User: The target is a bacterial PemK-like protein: MTISQSQRRPALVIATLEGDDVILCQITSKTIKDNYSISIDDRDFETGSLKQPSNIRPNRLFTADSHIILYRIGNLTKIKINAIIGKVIEIIRK
The starting binder is a nanobody, numbered sequentially along its chain: QVQLQESGGGLVQAGGSLRLSCAASGNSLSDDAVGWYRQAPGKEREFVAAIYVLGSTEYADSVKGRFTISRDNAKNTVYLQMNSLKPEDTAVYYCASLYSNYWGQGTQVTVSS

Folding the sequences together gives this model.
Amino acid sequence: MTISQSQRRPALVIATLEGDDVILCQITSKTIKDNYSISIDDRDFETGSLKQPSNIRPNRLFTADSHIILYRIGNLTKIKINAIIGKVIEIIRK
Amino acid sequence: QVQLQESGGGLVQAGGSLRLSCAASGNSLSDDAVGWYRQAPGKEREFVAAIYVLGSTEYADSVKGRFTISRDNAKNTVYLQMNSLKPEDTAVYYCASLYSNYWGQGTQVTVSS
């Protein structure tokens, strides 16, 4: 899957790997009609914020070089991160 | 539409116990992660405990060893057992669904010294 040059999209860094690689999870403000989507809004941030309520997509994982990261928007609360990781694990174990 | 309703709050002496309940309607809590939060007057809302979809739990340091979160899927309810209560535990307690960000209206817990 190729990142579009015409769009910048927020993503959640789930893990850092050896070298400069990261594992990322897609974020979108669009309405999602699946059973995987997890809602996030400003209450879920320890630092930073989003312009609008958004959805994390635990079923849309990808690996990329950390050089594609332009900047950090913020940090989610530990509780929200653990909830998201739990959903990723649930999906993988099926 | 999910609705969350807390119950079980009240007035208790320090050292006492209470069990809070978070009952859901309109959706199943078994497919969600559920958290308990609390807010004392003049303070920011703070995390208390969570139970995640795979059954693991997490607690704020201030309540570890005293509070236990649990889930009864048959009743579609999450519980917070609060033991060895202290005056600093006085707050309004809220439950929240962590995947969909629904919140209950809160239940008051008051711990007298």

Reply: Every structure and binding outcome here comes from computation rather than experiment.

User: The binder's Y99, in CDR3, rests against target I38, A83 and K87, pairs backbones with S39 and hydrogen-bonds to the A83 backbone. Would Y99F be an upgrade?

Reply: Yes, a predicted upgrade, and it becomes the baseline. F99 loses the bond to A83 but keeps the other contacts, and binder L98 now also reaches target I79. This largely nonpolar patch may suit a ring with no hydroxyl to accommodate.

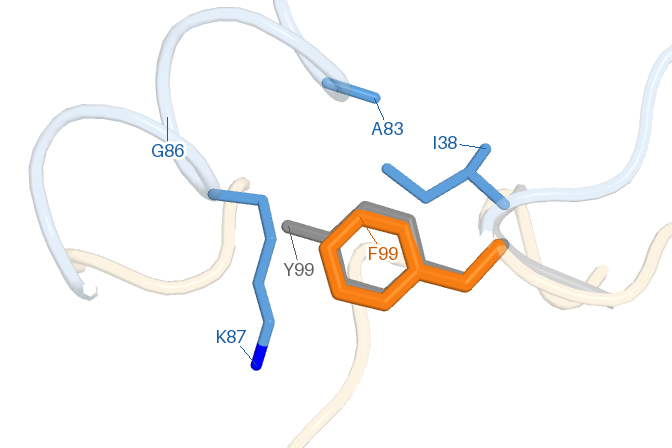
Y99F beside target I38, A83, G86 and K87, with the old side chain gray, the new one orange and the target's residues blue. Here and below, any dashes link polar atoms that lie close in one sampled model; the text goes by what most predictions agree on, which may be fewer bonds.

User: Binder L54, in CDR2, lies against I89 and E90 on a target helix. True or false: L54Q would outperform the baseline.

Reply: False, it is predicted to underperform, and L54 stays. The mutant has no reliable placement on the target. Losing leucine's nonpolar contact with I89 may be costly in this setting.

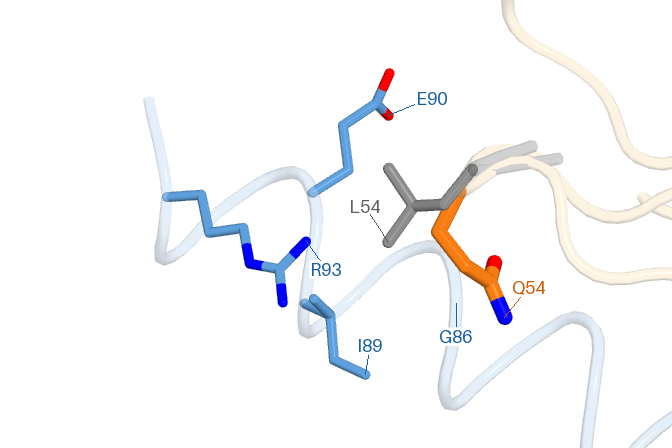
L54Q with target G86, I89, E90 and R93.

User: Binder Y52, in CDR2, contacts target N82 and A83; F99 meets I38, S39, A83 and K87; and S100 grazes S39. Does combining Y52F, F99D and S100Y sacrifice binding strength?

Reply: Yes, predicted strength drops, so none is kept. The binding arrangement becomes uncertain. The mutant removes a hydroxyl, trades a ring for a charge and adds bulk all at once, so no single change can be blamed.

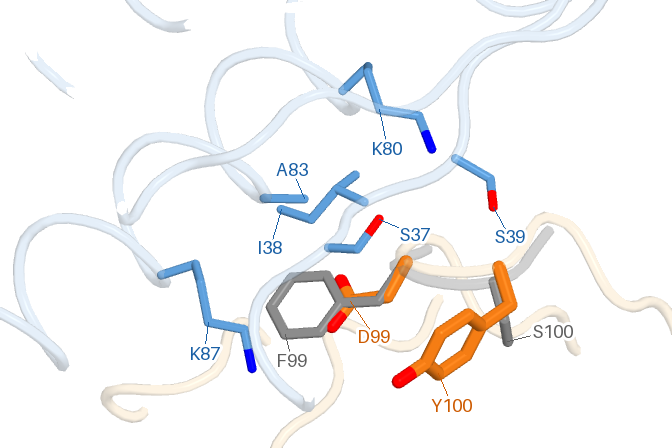
F99D and S100Y with target S37, I38, S39, K80, A83 and K87.

User: N101, in the binder's CDR3, hydrogen-bonds to target D41, D44 and K80. How does the N101P mutant bind compared with the baseline?

Reply: Far more weakly in the prediction, and it is dropped. No dependable complex emerges. Asparagine's amide can both donate and accept hydrogen bonds, which suits a cluster of acidic and basic residues. Proline's side chain does neither and also constrains the backbone.

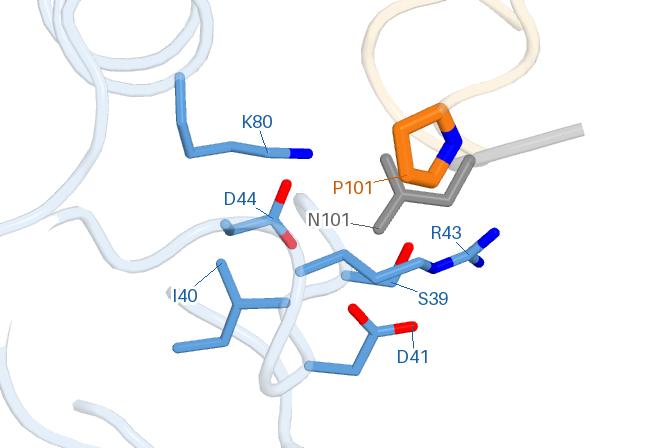
N101P with target S39, I40, D41, R43, D44 and K80.

User: Binder F99 sits against target I38, A83 and K87, with its backbone bonded to S39. Could F99V give a tighter hold?

Reply: No, the predicted hold is much looser, so F99 stays. The mutant finds no clear position. Valine is nonpolar too, but it is shorter and branches at the beta carbon, right beside the backbone, which may fit poorly here.

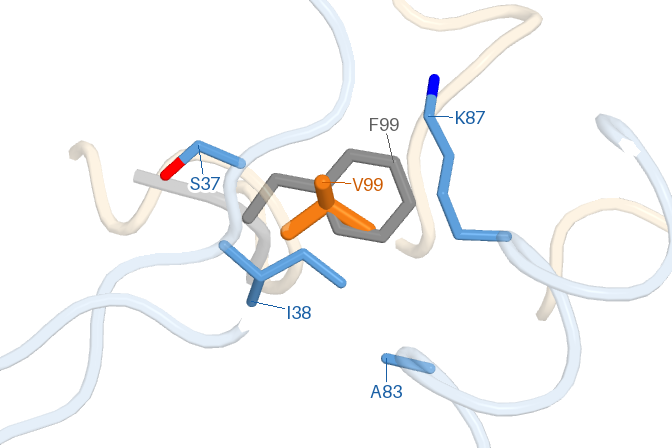
F99V with target S37, I38, A83 and K87.

User: Binder E58, in CDR2, forms a salt bridge with target K78, touches I79 and hydrogen-bonds to N82. L54 contacts I89 and E90, and S100 brushes S39. Characterise the effect of L54N, E58W and S100L together.

Reply: Unfavourable: predicted binding suffers, and the baseline stands. The docking is too uncertain to show new contacts. Tryptophan cannot form the salt bridge with K78, a plausible cost, though the other changes may contribute.

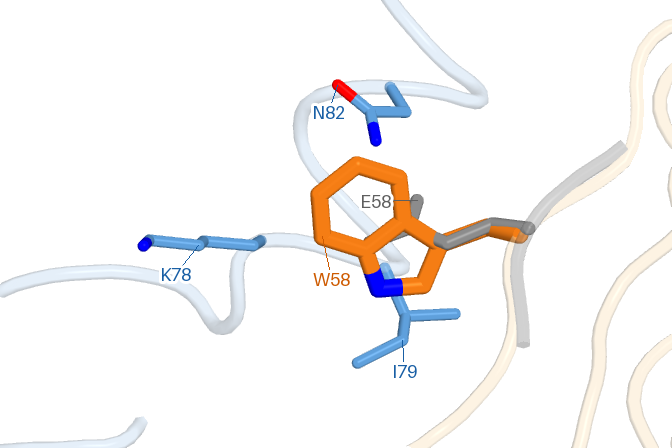
E58W with target K78, I79 and N82.

User: Binder L98, in CDR3, nestles against target I79 and A83, and its backbone hydrogen-bonds to K80. S100 skims S39, and N101 bonds to D41, D44 and K80. Suppose someone swapped in L98A, S100L and N101D. Would that be an upgrade?

Reply: No, a large predicted downgrade, and all are discarded. There is no trustworthy bound structure. Alanine offers little nonpolar surface, and aspartate would put a negative charge near target D41 and D44. Either could hurt, but this mutant cannot separate the effects.

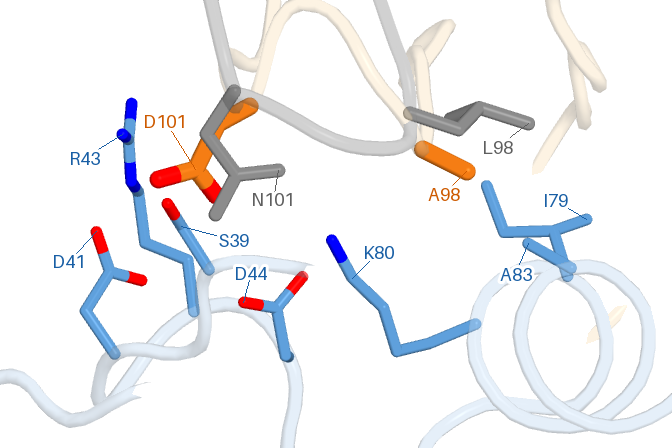
N101D and L98A with target S39, D41, R43, D44, I79, K80 and A83.

User: Take binder L98 alone, with its contacts to target I79, K80 and A83. True or false: L98I would outperform the baseline.

Reply: False, it is predicted to underperform by a wide margin, and leucine stays. The complex is no longer well defined. Isoleucine matches leucine in size and oiliness but branches closer to the backbone, so exact shape appears to matter against this helix.

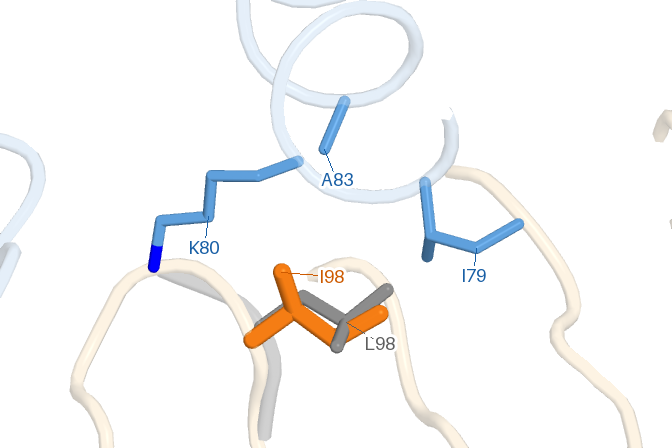
L98I with target I79, K80 and A83.

User: V53, in the binder's CDR2, leans on target G86 and E90. Does V53Y sacrifice binding strength?

Reply: Yes, a great deal of predicted strength is lost, so V53 remains. The mutant cannot be placed with confidence. Because G86 has no side chain, a small residue can approach the helix closely, and a tyrosine ring may be too large for that space.

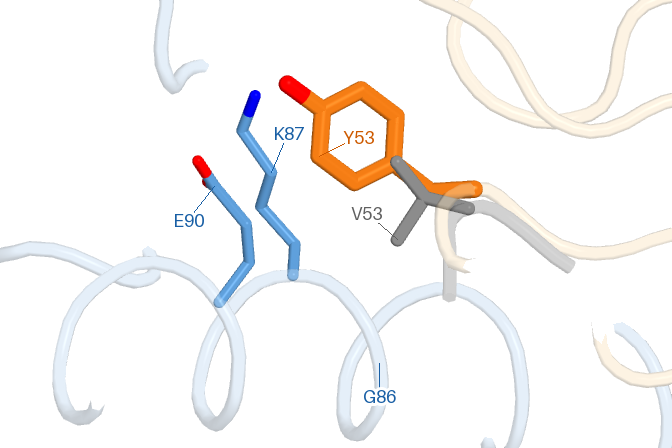
V53Y with target G86, K87 and E90.

User: Binder F99 contacts target I38, A83 and K87 and pairs with the S39 backbone. Describe how F99D alone binds compared with the baseline.

Reply: It is predicted to bind about as well, and the baseline keeps F99. D99 retains the I38 contact and the S39 pairing and forms a salt bridge with K87, while binder D31 gains a backbone hydrogen bond to K87. Both D99 and binder L98 lose touch with A83. The polar gains seem to offset the lost packing, so a ring is not essential.

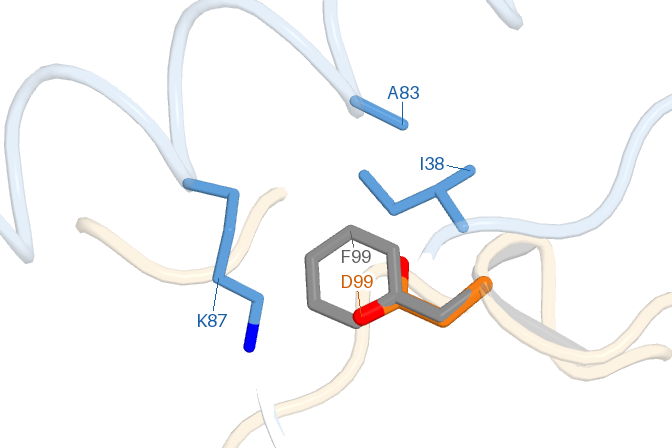
F99D with target I38, A83 and K87.

User: Binder L98 touches target I79 and A83, with a backbone bond to K80. Could L98D tighten the hold?

Reply: No, the modelled hold is far looser, and the change is rejected. No convincing arrangement appears. Although target K80 is positive, the likely result is a charge pressed against nonpolar I79 and A83, where shedding its water is costly.

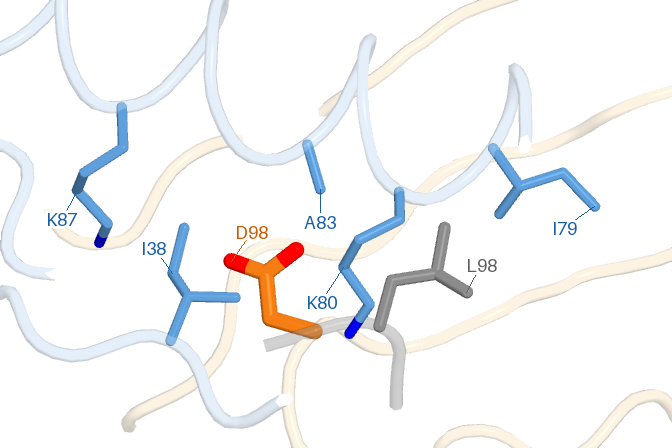
L98D with target I38, I79, K80, A83 and K87.

User: Characterise the effect of F99T, where the binder's ring meets target I38, A83 and K87 and its backbone meets S39.

Reply: Strongly unfavourable in the prediction, so F99 stays, and the mutant's placement is unresolved. Threonine shares valine's beta branch, which tyrosine, phenylalanine and aspartate all lack. That branch may disturb the backbone pairing with the target strand, and neither residue supplies a ring or a salt bridge to compensate.

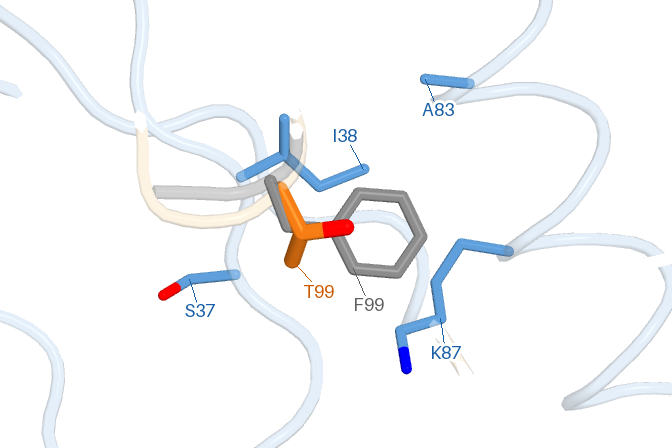
F99T with target S37, I38, A83 and K87.

User: Binder E58 pairs its charge with target K78 and also meets I79 and N82. Would swapping in E58Q be an upgrade?

Reply: No, a steep predicted downgrade, and E58 is retained. The binder loses its well-defined position. Glutamine has nearly the same shape and can still hydrogen-bond, which points to the negative charge facing K78 as the important feature.

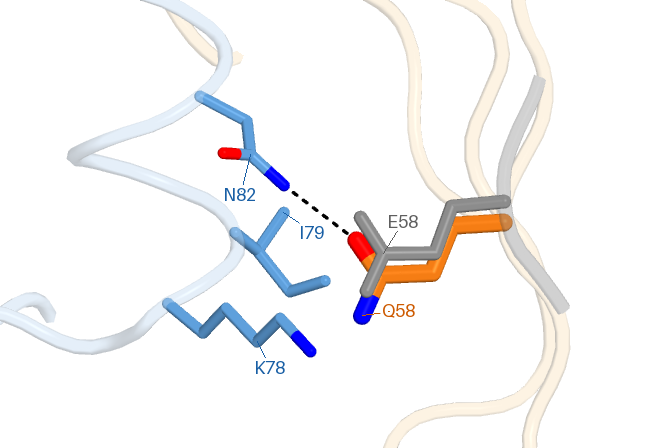
E58Q with target K78, I79 and N82.

User: Binder N101 hydrogen-bonds to target D41, D44 and K80. True or false: N101Q would outperform the baseline.

Reply: False, it is expected to fall far short, so N101 stays. No reliable complex is found. Glutamine keeps the amide but extends it by one carbon, suggesting that this polar cluster needs the right reach as well as the right chemistry.

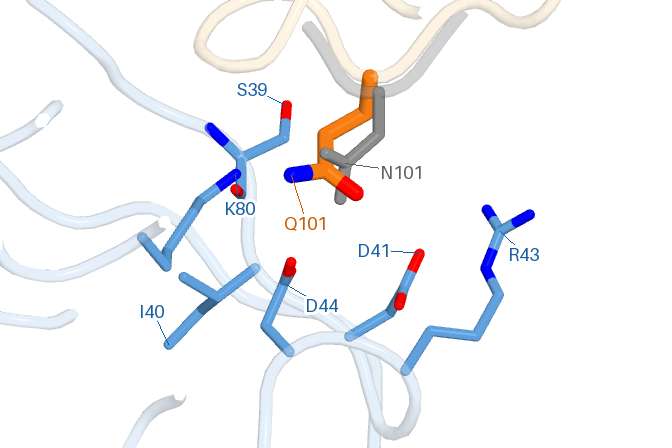
N101Q laid onto the earlier design's pose, with target S39, I40, D41, R43, D44 and K80.

User: L29, in the binder's CDR1, makes no consistent contact with the target. Does L29F sacrifice binding strength?

Reply: No, predicted strength is roughly preserved, and the baseline keeps L29. F29 also stays clear of the target, which probably explains why the larger side chain makes little difference.

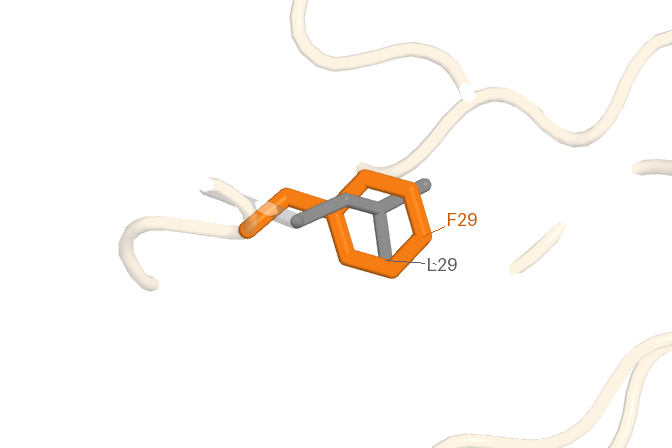
L29F, with no target residue close enough to be drawn.

User: Binder L98 lies on target I79 and A83 and bonds to K80 through its backbone. How does L98P bind compared with the baseline?

Reply: Much more weakly, as modelled, and it is set aside. Its position on the target is uncertain. Proline lacks leucine's reach and restricts the backbone, so it could upset both the packing and the bond to K80.

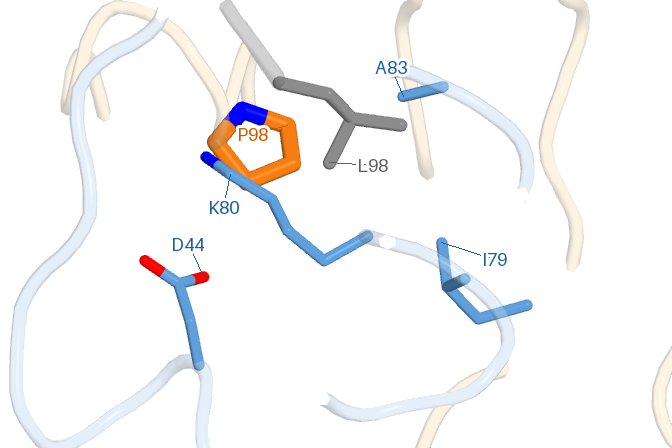
L98P laid onto the earlier design's pose, with target D44, I79, K80 and A83.

User: S100, in the binder's CDR3, only grazes target S39. Could S100Y by itself give a tighter hold?

Reply: Yes, a tighter predicted hold, and it joins Y99F in the baseline. Y100 lightly brushes target N35, S37 and S39. The ring may cover a little more surface, though such faint contacts do not fully explain the gain. Since F99D alone is neutral, the earlier loss with Y52F, F99D and S100Y probably stems from Y52F or from the combination.

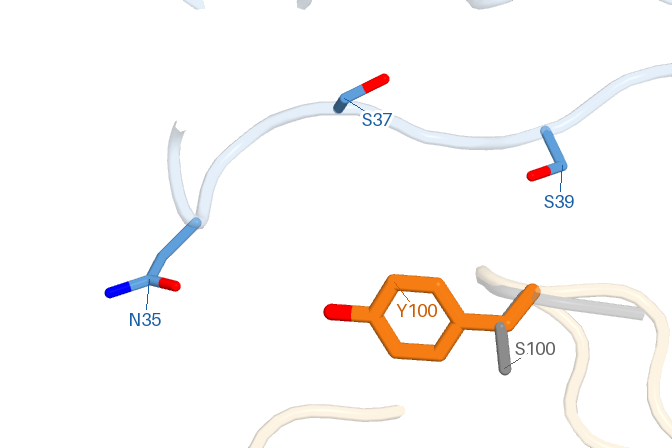
S100Y with target N35, S37 and S39.

User: In the binder's CDR1, D31 has no lasting target contact and A33 just reaches target A83. L54 contacts I89 and E90. Characterise the effect of D31N, A33S and L54Q together.

Reply: Favourable: predicted binding improves, and all three enter the baseline. N31 still has no stable contact, S33 still skims A83, and Q54 lies against G86 and I89. The contacts offer no clear explanation, and no single change can take the credit. L54Q alone is unfavourable on the earlier baseline, so its effect may depend on the CDR1 changes or on Y100.

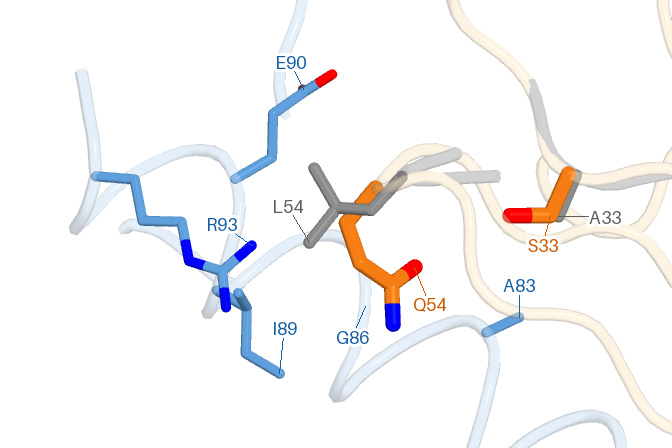
L54Q and A33S with target A83, G86, I89, E90 and R93.

User: In this baseline, binder L98 still contacts target I79 and A83 and bonds to K80. Suppose someone swapped in L98D here. Would that be an upgrade?

Reply: No, again a large predicted downgrade, and L98 stays. The mutant has no credible placement. The improvements elsewhere apparently cannot make up for a charge on this nonpolar patch.

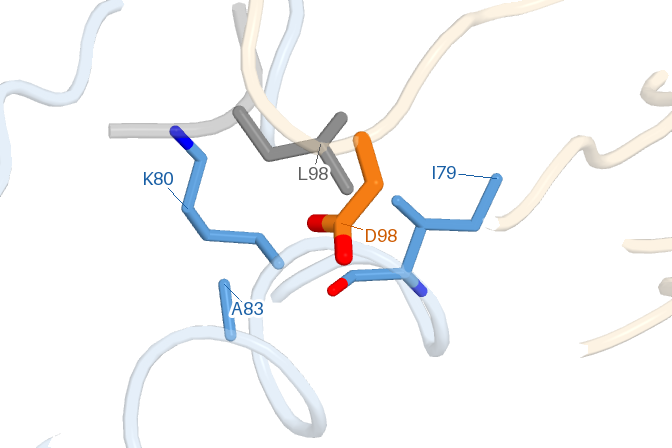
L98D with target I79, K80 and A83.

User: Which design is best overall, and what does this target want from a binder?

Reply: The best carries D31N, A33S, L54Q, Y99F and S100Y: QVQLQESGGGLVQAGGSLRLSCAASGNSLSNDSVGWYRQAPGKEREFVAAIYVQGSTEYADSVKGRFTISRDNAKNTVYLQMNSLKPEDTAVYYCASLFYNYWGQGTQVTVSS

It is predicted to bind far better than the start, with moderate confidence in the modelled interface.

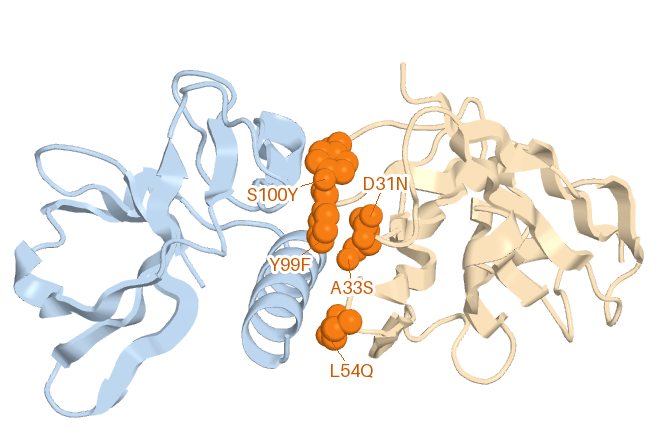
The whole final complex, with the target pale blue, the binder pale orange and the side chains that differ from the start as orange spheres.

The predictions favour a CDR3 that bridges the target's helix and strand. That means leucine at binder position 98 against target I79 and A83, and asparagine at 101 among D41, D44 and K80. At 99, phenylalanine does best, contacting I38, A83 and K87 while its backbone pairs with S39, though aspartate does about as well with a salt bridge to K87. Tyrosine is preferred to serine at 100.

Along the helix, they favour a negative charge at binder position 58 facing target K78 and a small side chain at 53, which finally rests against K87 and E90. Binder Y52 on target N82 and A83 and framework F47 on I79 complete the interface, though neither is changed alone. Glutamine at 54 is supported only alongside the accompanying changes.

The predictions argue against beta branching at 98 or 99, aspartate at 98, proline at 98 or 101, and a bulky ring at 53. Even the conservative-looking L98I, E58Q and N101Q carry large predicted costs, so these positions appear to need a precise shape, charge and length.